Designing an antibody Fv against a toxin from Ekhidna

The surface this antibody covers on the Ekhidna toxin has two parts. One is a helical face where acidic side chains lie beside exposed phenylalanines. The other is a neighboring stretch of strands bearing arginines and hydrophobic residues.

The target sequence: MGLNEGYILSEPAENDLDDIFFYSLQYGDKPAVDYQEKLISTFKRLGKYPNSGITRDDIRKGLRQTISEKHAIFYRIRDGYVFILRILHHSRDVERYF

The starting Fv: VH: QVQLQESGPGLVKPSETLSLTCTVSGGSRYSEPSKRGWIRQPPGKGLEWIGSISFIGNTIYNPSLKSRVTISVDTSKNQFSLKMNSMTAADTAVYYCARLSRFNDSSDPTITIRVFEYWGQGTLVTVSS VL: QSALTQPPSVSGAPGQRVAISCTGSSADIDSIIYFHWYQQLPRTAPKLLIYGNSNRPSGVPDRFSGSQSGTSASLVITGLQPEDEADYFCQSTDTFNGLHVFGTGTKVTVL

Predicted starting complex, target first:
């Protein structure tokens, strides 16, 4: 998904997205859909502007980060594409995932 | 206990589209997000993964088949489907639907492993004029 | 995508040890590859035997074990029994891109 828009979701990021949507359903179908659309909109913006996120080389060389709502989106740029690596709640200890 | 059952025609003419449905029963729709997939096996030969679909509908396809495969879900009926265009005799096979279970790596719990744990019984699809 | 390579057949007498190799996977720098094994009895669907290289699902005897070395995997059956006569398939999963690749299959014959 997102290949035509300059981004690719990794399997871990796809699992994160599924988990976020599943968790959000407890607040209703519409809030879950709205939140997912905000995340996807951010992926599209990253695909268009790959360097817009901050660098996080302190965690892993080449790692970048941007924030969408309550989640940090971690990605890298490879072969002209943005690879979404993880979508982690901002309270998480990021270094465990990298 | 989760059960899967394939349904659809057993005979398809060359160049036509295969359409199969998998019905899932015995599981909870709210227990965890699940992934689902299709695998095929030509008679007397090995297994070939066709594609998978995530809980929210994201698809990943075997690159060798991607141009002619579509997998979709209907959560209201606990079903997911396979469409494969331009069938040829080489596509004659038993087609299995499956559900992927989620496991964490024992040495690194932040790594999720998706594994084909639950399989349908399979349905033979023959492509013949 | 090429299938993973397995020997076409292996055989052993009851009580013996057999091993099945699985080779041919490749990994991207971002990829972590895991291997799984399935047992397939005649005219039945595959049954998960080993997942995540070495883990056994509940109900699978401990005489079945799996391991990984580099881009290769191995299934070992100790104490071979007549009911172990089946086809065995390895399968790799790339946990980064979600792609799955099955092996060519191995027929285990119990003499």
């Amino acid at each position: 998904m997102g290949l035509n828009e300059g981004y690719i979701l990794s399997e871990p990021a796809e699992n994160d997205l599924d988990d976020i949507f599943f968790y959000s359903l407890q607040y209703g179908d519409k809030p879950a859909v709205d939140y997912q659309e905000k995340l996807i909109s951010t992926f599209k913006r990253l695909g268009k502007y790959p360097n817009s996120g901050i660098t996080r080389d302190d965690i892993r060389k080449g790692l970048r980060q941007t924030i969408s709502e309550k989640h940090a989106i971690f990605y890298r740029i490879r072969d002209g594409y943005v690879f979404i690596l993880r979508i982690l709640h901002h309270s998480r200890d990021v270094e465990r995932y990298f | 206990q989760v059960q899967l059952q394939e349904s659809g025609p057993g005979l398809v003419k060359p160049s036509e589209t295969l359409s199969l449905t998998c019905t899932v029963s015995g599981g909870s729709r709210y227990s965890e997000p699940s992934k689902r997939g299709w695998i095929r096996q030509p008679p007397g030969k090995g297994l070939e993964w066709i594609g998978s679909i995530s809980f929210i509908g994201n698809t990943i396809y075997n690159p060798s088949l991607k141009s002619r495969v579509t997998i979709s879900v209907d959560t209201s009926k606990n079903q997911f489907s396979l469409k494969m265009n331009s069938m040829t005799a080489a596509d004659t096979a038993v087609y299995y639907c499956a559900r992927l279970s989620r496991f964490n790596d024992s040495s690194d719990p932040t790594i999720t492993i998706r594994v084909f744990e639950y399989w349908g019984q399979g349905t033979l699809v023959t492509v013949s004029s | 995508q090429s299938a993973l390579t397995q020997p076409p057949s292996v055989s052993g007498a009851p009580g013996q040890r057999v091993a099945i190799s699985c080779t041919g996977s490749s990994a991207d720098i971002d990829s972590i590859i895991y291997f799984h094994w399935y047992q397939q009895l005649p005219r039945t669907a595959p049954k998960l035997l080993i997942y995540g290289n070495s883990n056994r699902p509940s109900g699978v005897p401990d005489r079945f074990s799996g391991s990984q070395s580099g881009t290769s995997a191995s299934l070992v059956i100790t104490g071979l029994q007549p009911e172990d006569e089946a086809d065995y398939f390895c399968q790799s999963t790339d946990t980064f891109n979600g792609l799955h690749v099955f092996g060519t299959g191995t027929k285990v014959t119990v003499l």

Binder residues are marked HC for heavy chain or LC for light chain, and unmarked residues belong to the target. Numbering runs sequentially along each chain, without an antibody scheme. Every structure and every effect on binding here comes from computation, not measurement.

What happens with LC G98→Q + LC H100→R, in CDR-L3, where the glycine only grazes E11 and the histidine has no lasting contact? Predicted affinity increases greatly, and both substitutions are carried forward. LC Q98 hydrogen-bonds to E14 and the L9 backbone while resting against S10 and E11, and LC R100 forms a salt bridge with E11. Hydrogen bonds also appear from HC N58, HC T112 and HC R114. Donors and positive charge probably suit this acidic patch, though the credit cannot be divided here.

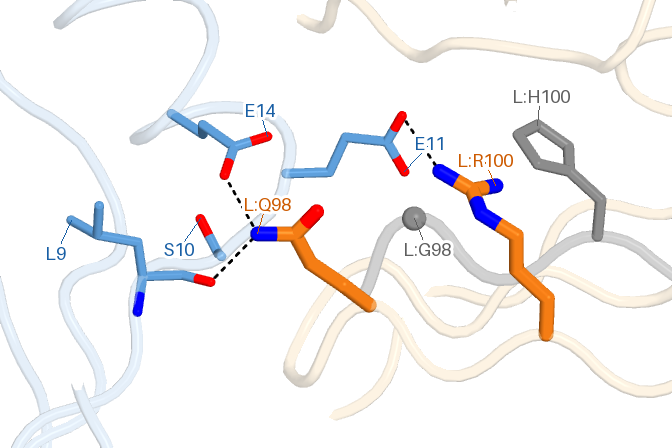
LC G98→Q + LC H100→R beside L9, S10, E11 and E14, with old side chains gray, new ones orange and target residues blue. Each close-up shows one of several predicted models, with close polar atoms joined by dashes; some don't hold up in repeat predictions, and the text doesn't count them.

In CDR-H3, HC R102 pairs with D19, while HC R114 pairs with D18 and hydrogen-bonds to E11 and N15. How does HC R102→N + HC R114→Y fare? It ranks far lower than the best design so far. No reliable pose emerges, so new contacts cannot be read, but removing positive charges that face an acidic helix is a plausible cause.

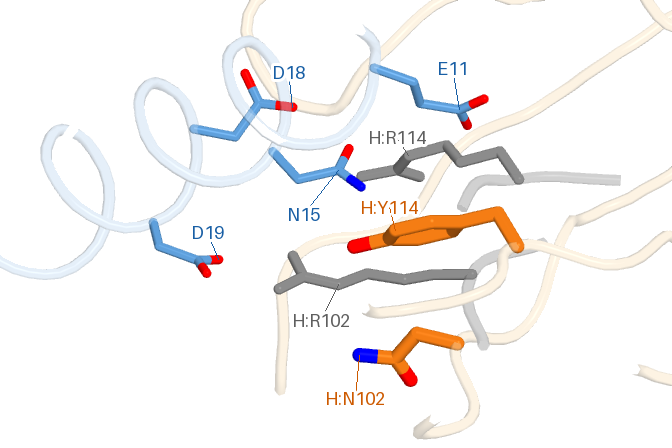
HC R102→N + HC R114→Y, shown with E11, N15, D18 and D19.

What about HC S54→Y + HC F55→Y in CDR-H2, where the serine lies against E14 and the phenylalanine against F21 and F22? This variant is predicted to weaken binding. The pose shifts, HC Y54 only brushes E14 and D18, HC Y55 finds no stable partner, and HC I56 leaves L17 and Q36. The added bulk may keep the loop from seating.

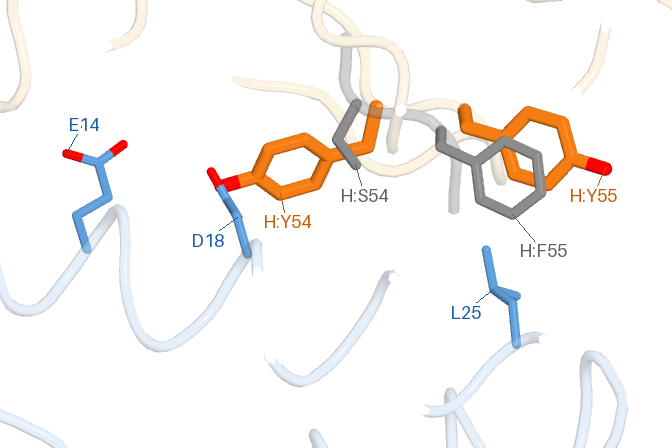
HC S54→Y + HC F55→Y near E14, D18 and L25, with the old binder laid onto the new pose.

HC P33, in CDR-H1, rests on D18 and F22, and HC N58, in CDR-H2, hydrogen-bonds to E14. What follows from HC P33→W + HC N58→R? Predicted affinity decreases. The tryptophan reaches F21, F22 and L25, but the arginine merely skims L9 and E14, and HC S54 loses its hold on E14. A positive charge near an acid evidently does not guarantee a salt bridge.

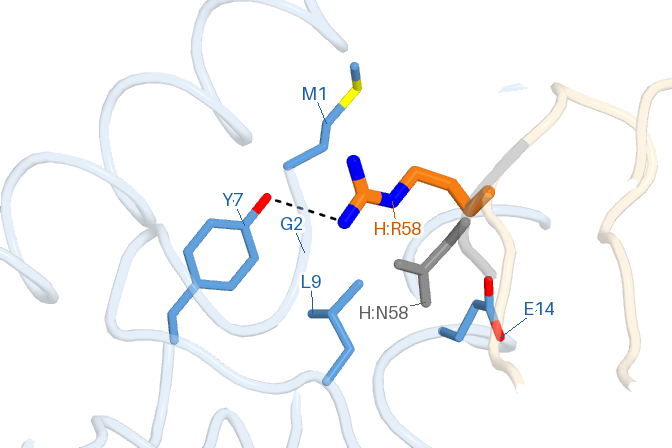
HC N58→R among M1, G2, Y7, L9 and E14.

HC T112, in CDR-H3, makes a backbone hydrogen bond to N15, and LC Q98 engages L9, S10, E11 and E14. Where does HC T112→S + LC Q98→G land? It ranks about the same and is not adopted. The serine scarcely meets N15, and the glutamine's contacts vanish. This suggests that LC R100 supplies most of the earlier gain, although the accompanying serine blurs the comparison.

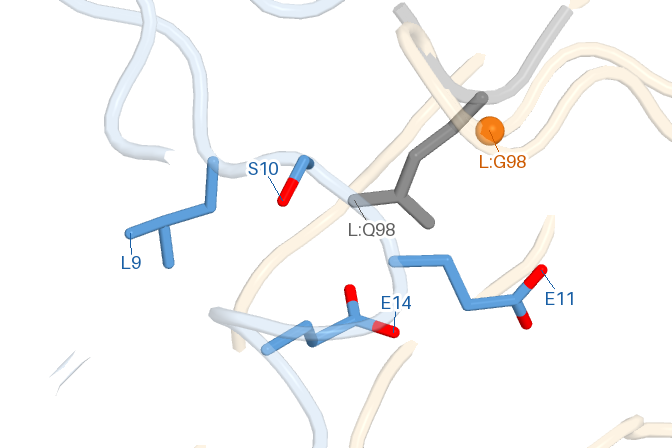
LC Q98→G, shown with L9, S10, E11 and E14.

How does CDR-H3 respond to HC R102→H + HC I113→H, where the arginine pairs with D19 and the isoleucine lightly meets E11 and N15? The variant is expected to reduce affinity greatly. Neither histidine holds a contact, and HC R114 loses its backbone hydrogen bond to E11. Histidine is shorter than arginine and mostly uncharged at neutral pH, so it is probably a poor partner for D19, though either substitution could unsettle the loop.

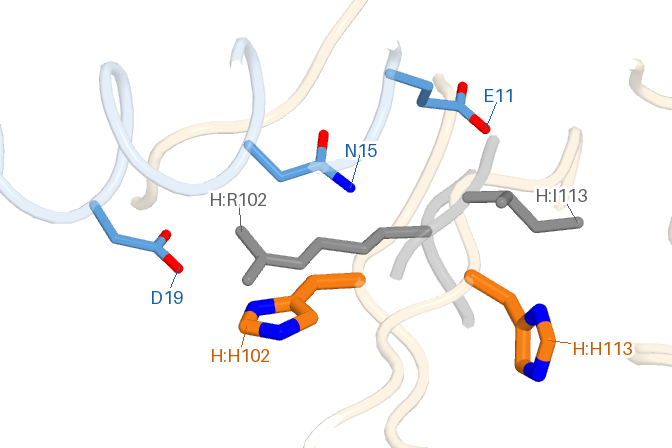
HC R102→H + HC I113→H, shown with E11, N15 and D19.

What should we expect from HC N58→Y + LC F96→L, given that the asparagine bonds to E14 and the CDR-L3 phenylalanine lies across R76, R78, F83 and L85? The pair is predicted to stabilize the complex and joins the best design so far. HC Y58 settles against G2 and L9 and hydrogen-bonds to the L9 backbone, while LC L96 keeps only F83. The tyrosine's new contacts offer a likely explanation, but the leucine may contribute too.

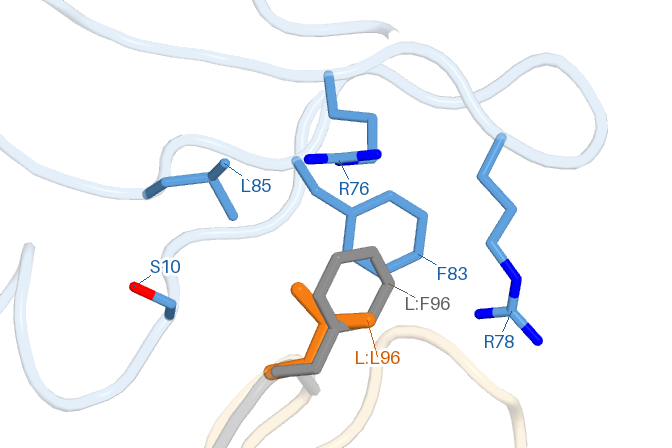
LC F96→L beside S10, R76, R78, F83 and L85.

With that tyrosine on G2 and L9, and LC R100 paired with E11, what does HC Y58→V + LC R100→N do? Predicted affinity decreases sharply. The pose moves, the valine only grazes M1, and the asparagine makes no lasting contact. A backbone hydrogen bond and a salt bridge disappear together, and either loss might account for the fall.

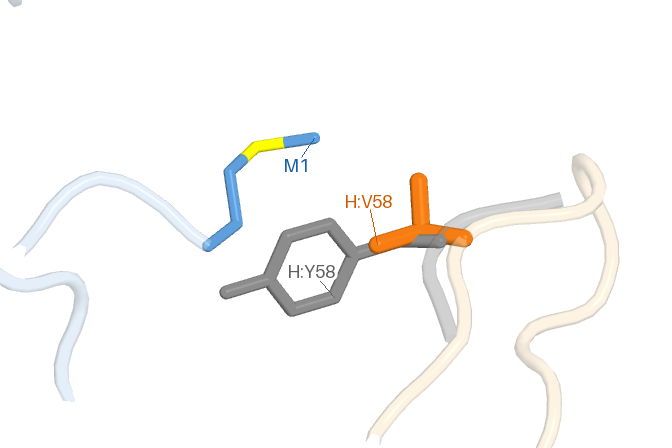
HC Y58→V near M1, with the old binder laid onto the new pose.

Neither HC G57, in CDR-H2, nor LC I29, in CDR-L1, touches the target consistently. What comes of HC G57→E + LC I29→E? It is expected to enhance affinity, and both glutamates are carried forward. HC E57 just brushes L3 and LC E29 just brushes R78, so direct contacts do not explain the gain. Longer-range attraction between LC E29 and the target's arginines is one possibility.

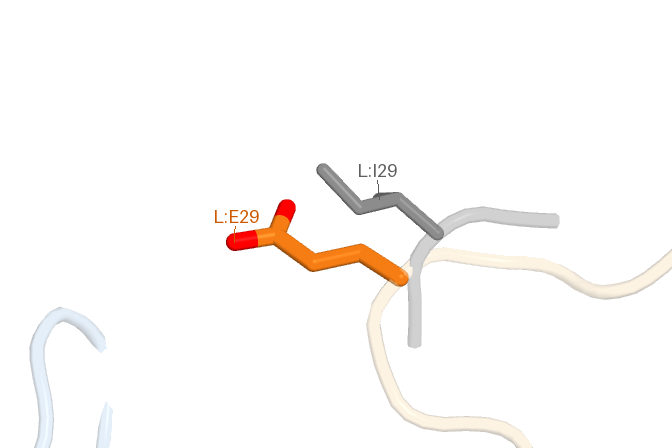
LC I29→E, with no target residue close enough to be drawn.

HC K35, in CDR-H1, forms salt bridges with E11 and E14, while HC Y58 now lies against L9 and hydrogen-bonds to N4 and the L9 backbone. How does HC K35→R + HC Y58→S compare? It ranks far lower. The arginine remains well engaged, pairing with E11 and D18, bonding to N15 and resting on E14, but the serine only skims E14. Losing the tyrosine seems the likelier cause, although the rearranged salt bridges may also carry a cost.

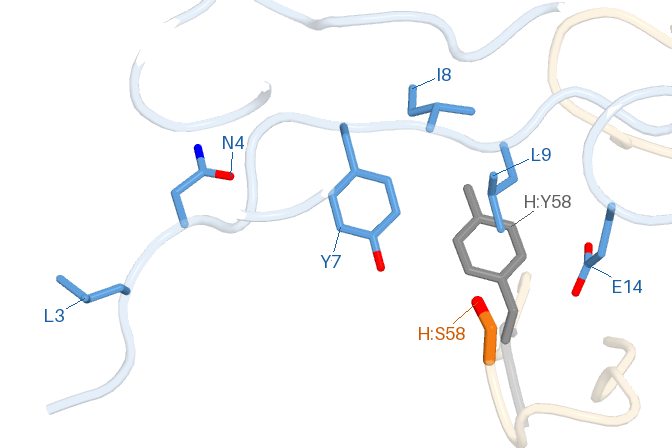
HC Y58→S among L3, N4, Y7, I8, L9 and E14.

What happens with HC E57→Y + HC Y58→F, where the glutamate grazes L3 and the tyrosine bonds to N4 and L9? The pair is predicted to destabilize the complex. HC Y57 finds no steady partner, and HC F58 nestles against L9, L17 and I40 without either hydrogen bond. Phenylalanine is tyrosine minus its hydroxyl, so that group may matter here, though the neighboring charge is removed at the same time.

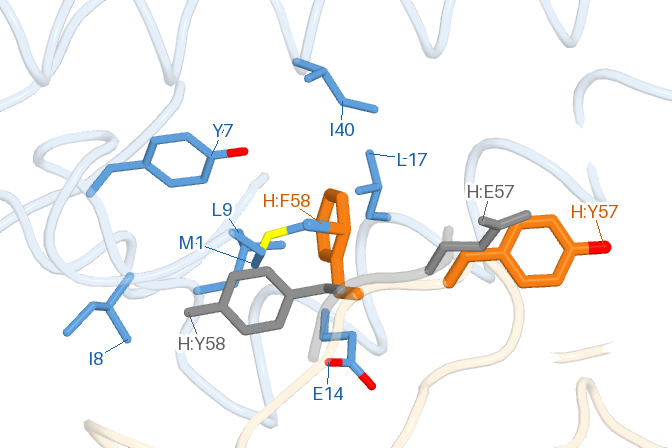
HC E57→Y + HC Y58→F, shown with M1, Y7, I8, L9, E14, L17 and I40.

HC S54 still rests on E14, and HC F55 on F21 and F22. Where does HC S54→Q + HC F55→V land? It is predicted to weaken binding greatly. The glutamine keeps the E14 contact and adds a hydrogen bond to D18, but the valine holds on to nothing. As with tyrosine at HC 55, a lower rank accompanies lost contact with the two target phenylalanines, which suggests that this aromatic packing is valuable.

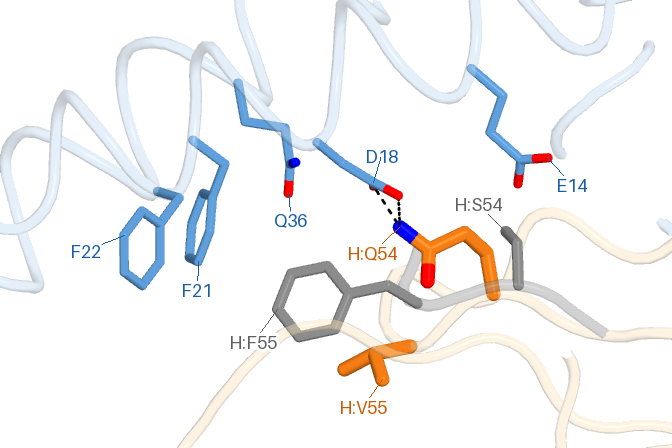
HC S54→Q + HC F55→V beside E14, D18, F21, F22 and Q36.

What about HC Y58→W + HC R102→Q, replacing the tyrosine at N4 and L9 and the arginine at D19? Predicted affinity decreases steeply. The tryptophan spreads across M1, Y7, L9, L17, I40 and F43 but lacks the tyrosine's hydrogen bonds. HC Q102 hardly reaches D19, and LC Q98 loses its bond to E14. Broader packing, even with new contacts from HC K35 and HC F55, apparently cannot repay the lost polar interactions.

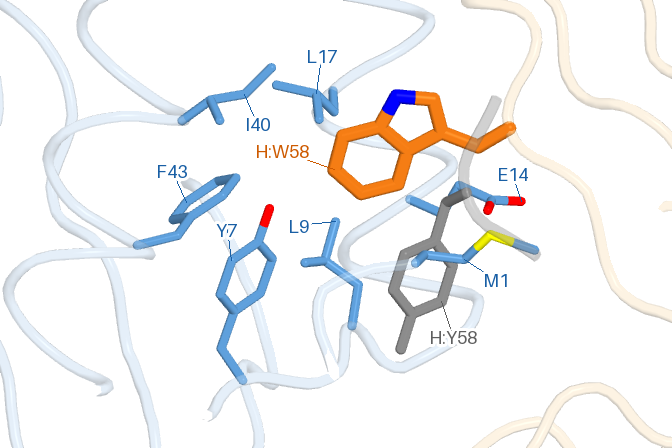
HC Y58→W among M1, Y7, L9, E14, L17, I40 and F43.

HC Y30, in CDR-H1, lightly meets F22, as HC E57 does L3. What follows from HC Y30→H + HC E57→D? Predicted affinity is essentially unchanged, and the best design so far stands. The histidine still brushes F22, and the aspartate has no lasting contact. Both positions probably lie at a tolerant rim, and aspartate preserves the negative charge.

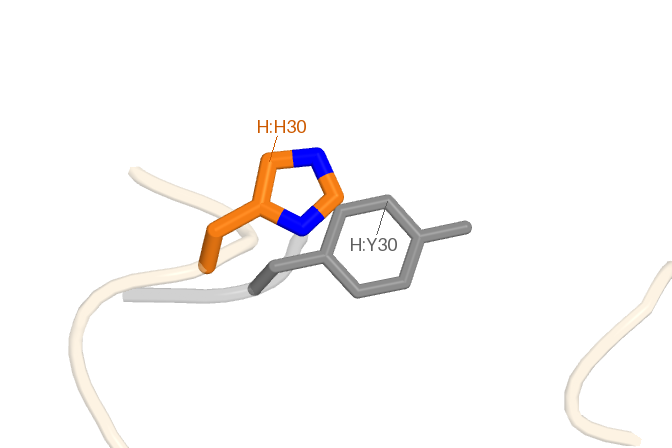
HC Y30→H, with no target residue near enough to be drawn.

How does HC P33→N + HC T112→H fare, with the proline lying on D18 and F22 and the threonine both touching N15 and making a backbone hydrogen bond to it? It ranks about level and is not kept. The asparagine gives up the proline's contacts, while the histidine retains the bond to N15. The proline's packing seems dispensable, and a backbone bond can survive a very different side chain.

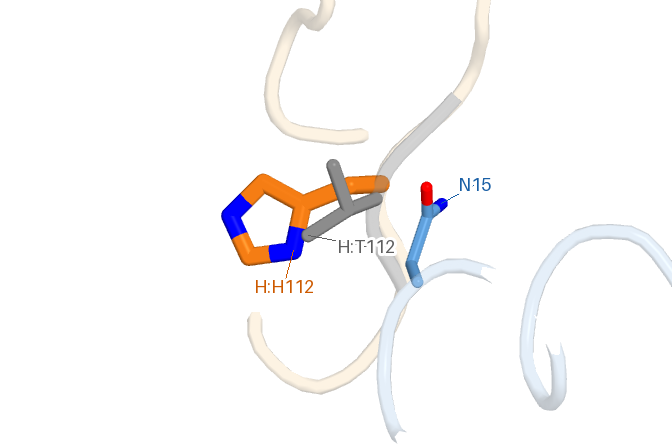
HC T112→H beside N15.

What should we expect from HC K35→R + HC Y58→V, where the lysine pairs with E11 and E14 and the tyrosine bonds to N4 and L9? The variant is predicted to destabilize the complex severely. This time the arginine pairs only with E14, the valine scarcely meets M1, and HC S54 comes away from E14. A small residue at HC 58 probably leaves the site by L9 unfilled, but HC R35 never appears without one, so its own effect remains unknown.

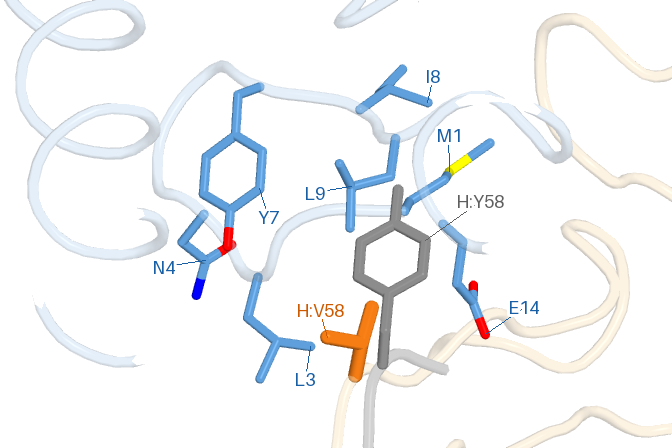
HC Y58→V among M1, L3, N4, Y7, I8, L9 and E14.

The best design overall carries HC G57→E + HC N58→Y + LC I29→E + LC F96→L + LC G98→Q + LC H100→R. It ranks far higher than the starting Fv, and its interface is predicted with confidence.

Its sequence: VH: QVQLQESGPGLVKPSETLSLTCTVSGGSRYSEPSKRGWIRQPPGKGLEWIGSISFIEYTIYNPSLKSRVTISVDTSKNQFSLKMNSMTAADTAVYYCARLSRFNDSSDPTITIRVFEYWGQGTLVTVSS VL: QSALTQPPSVSGAPGQRVAISCTGSSADEDSIIYFHWYQQLPRTAPKLLIYGNSNRPSGVPDRFSGSQSGTSASLVITGLQPEDEADYFCQSTDTLNQLRVFGTGTKVTVL

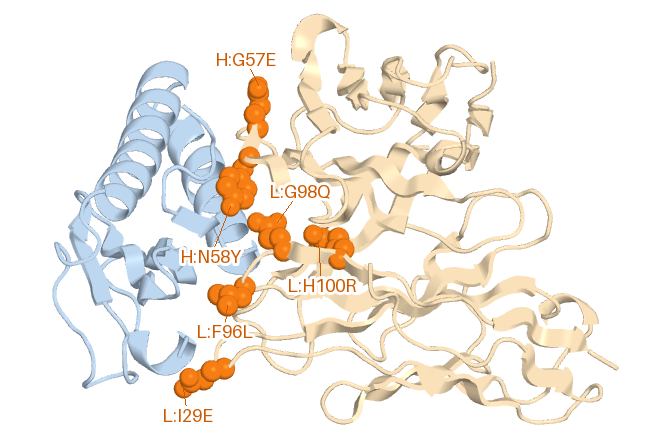
The whole final complex, with the target pale blue, the binder pale orange and the side chains that differ from the start as orange spheres.

So what does this target want from a binder? The predictions favor positive charge along its acidic helix: HC K35 at E11 and E14, LC R100 at E11, HC R114 at D18 and HC R102 at D19. In CDR-H2 they favor a phenylalanine at HC 55 against F21 and F22, and a tyrosine at HC 58 that both packs and hydrogen-bonds at L9, with hydrophobic HC I56 lying on L17 and I40. Over the strands, the favored design sets acidic LC D28 and LC D30 against R78 and R76, and a leucine at LC 96 against F83. HC 30, HC 112 and LC 98 appear more forgiving.

Because the substitutions come in pairs, these preferences are inferences. Still, every variant that replaces HC R102, HC F55 or HC Y58 ranks lower. The predictions therefore argue against neutralizing the arginines, disturbing the aromatic packing, or trading the tyrosine for a side chain, smaller or larger, that gives up its hydrogen bonds.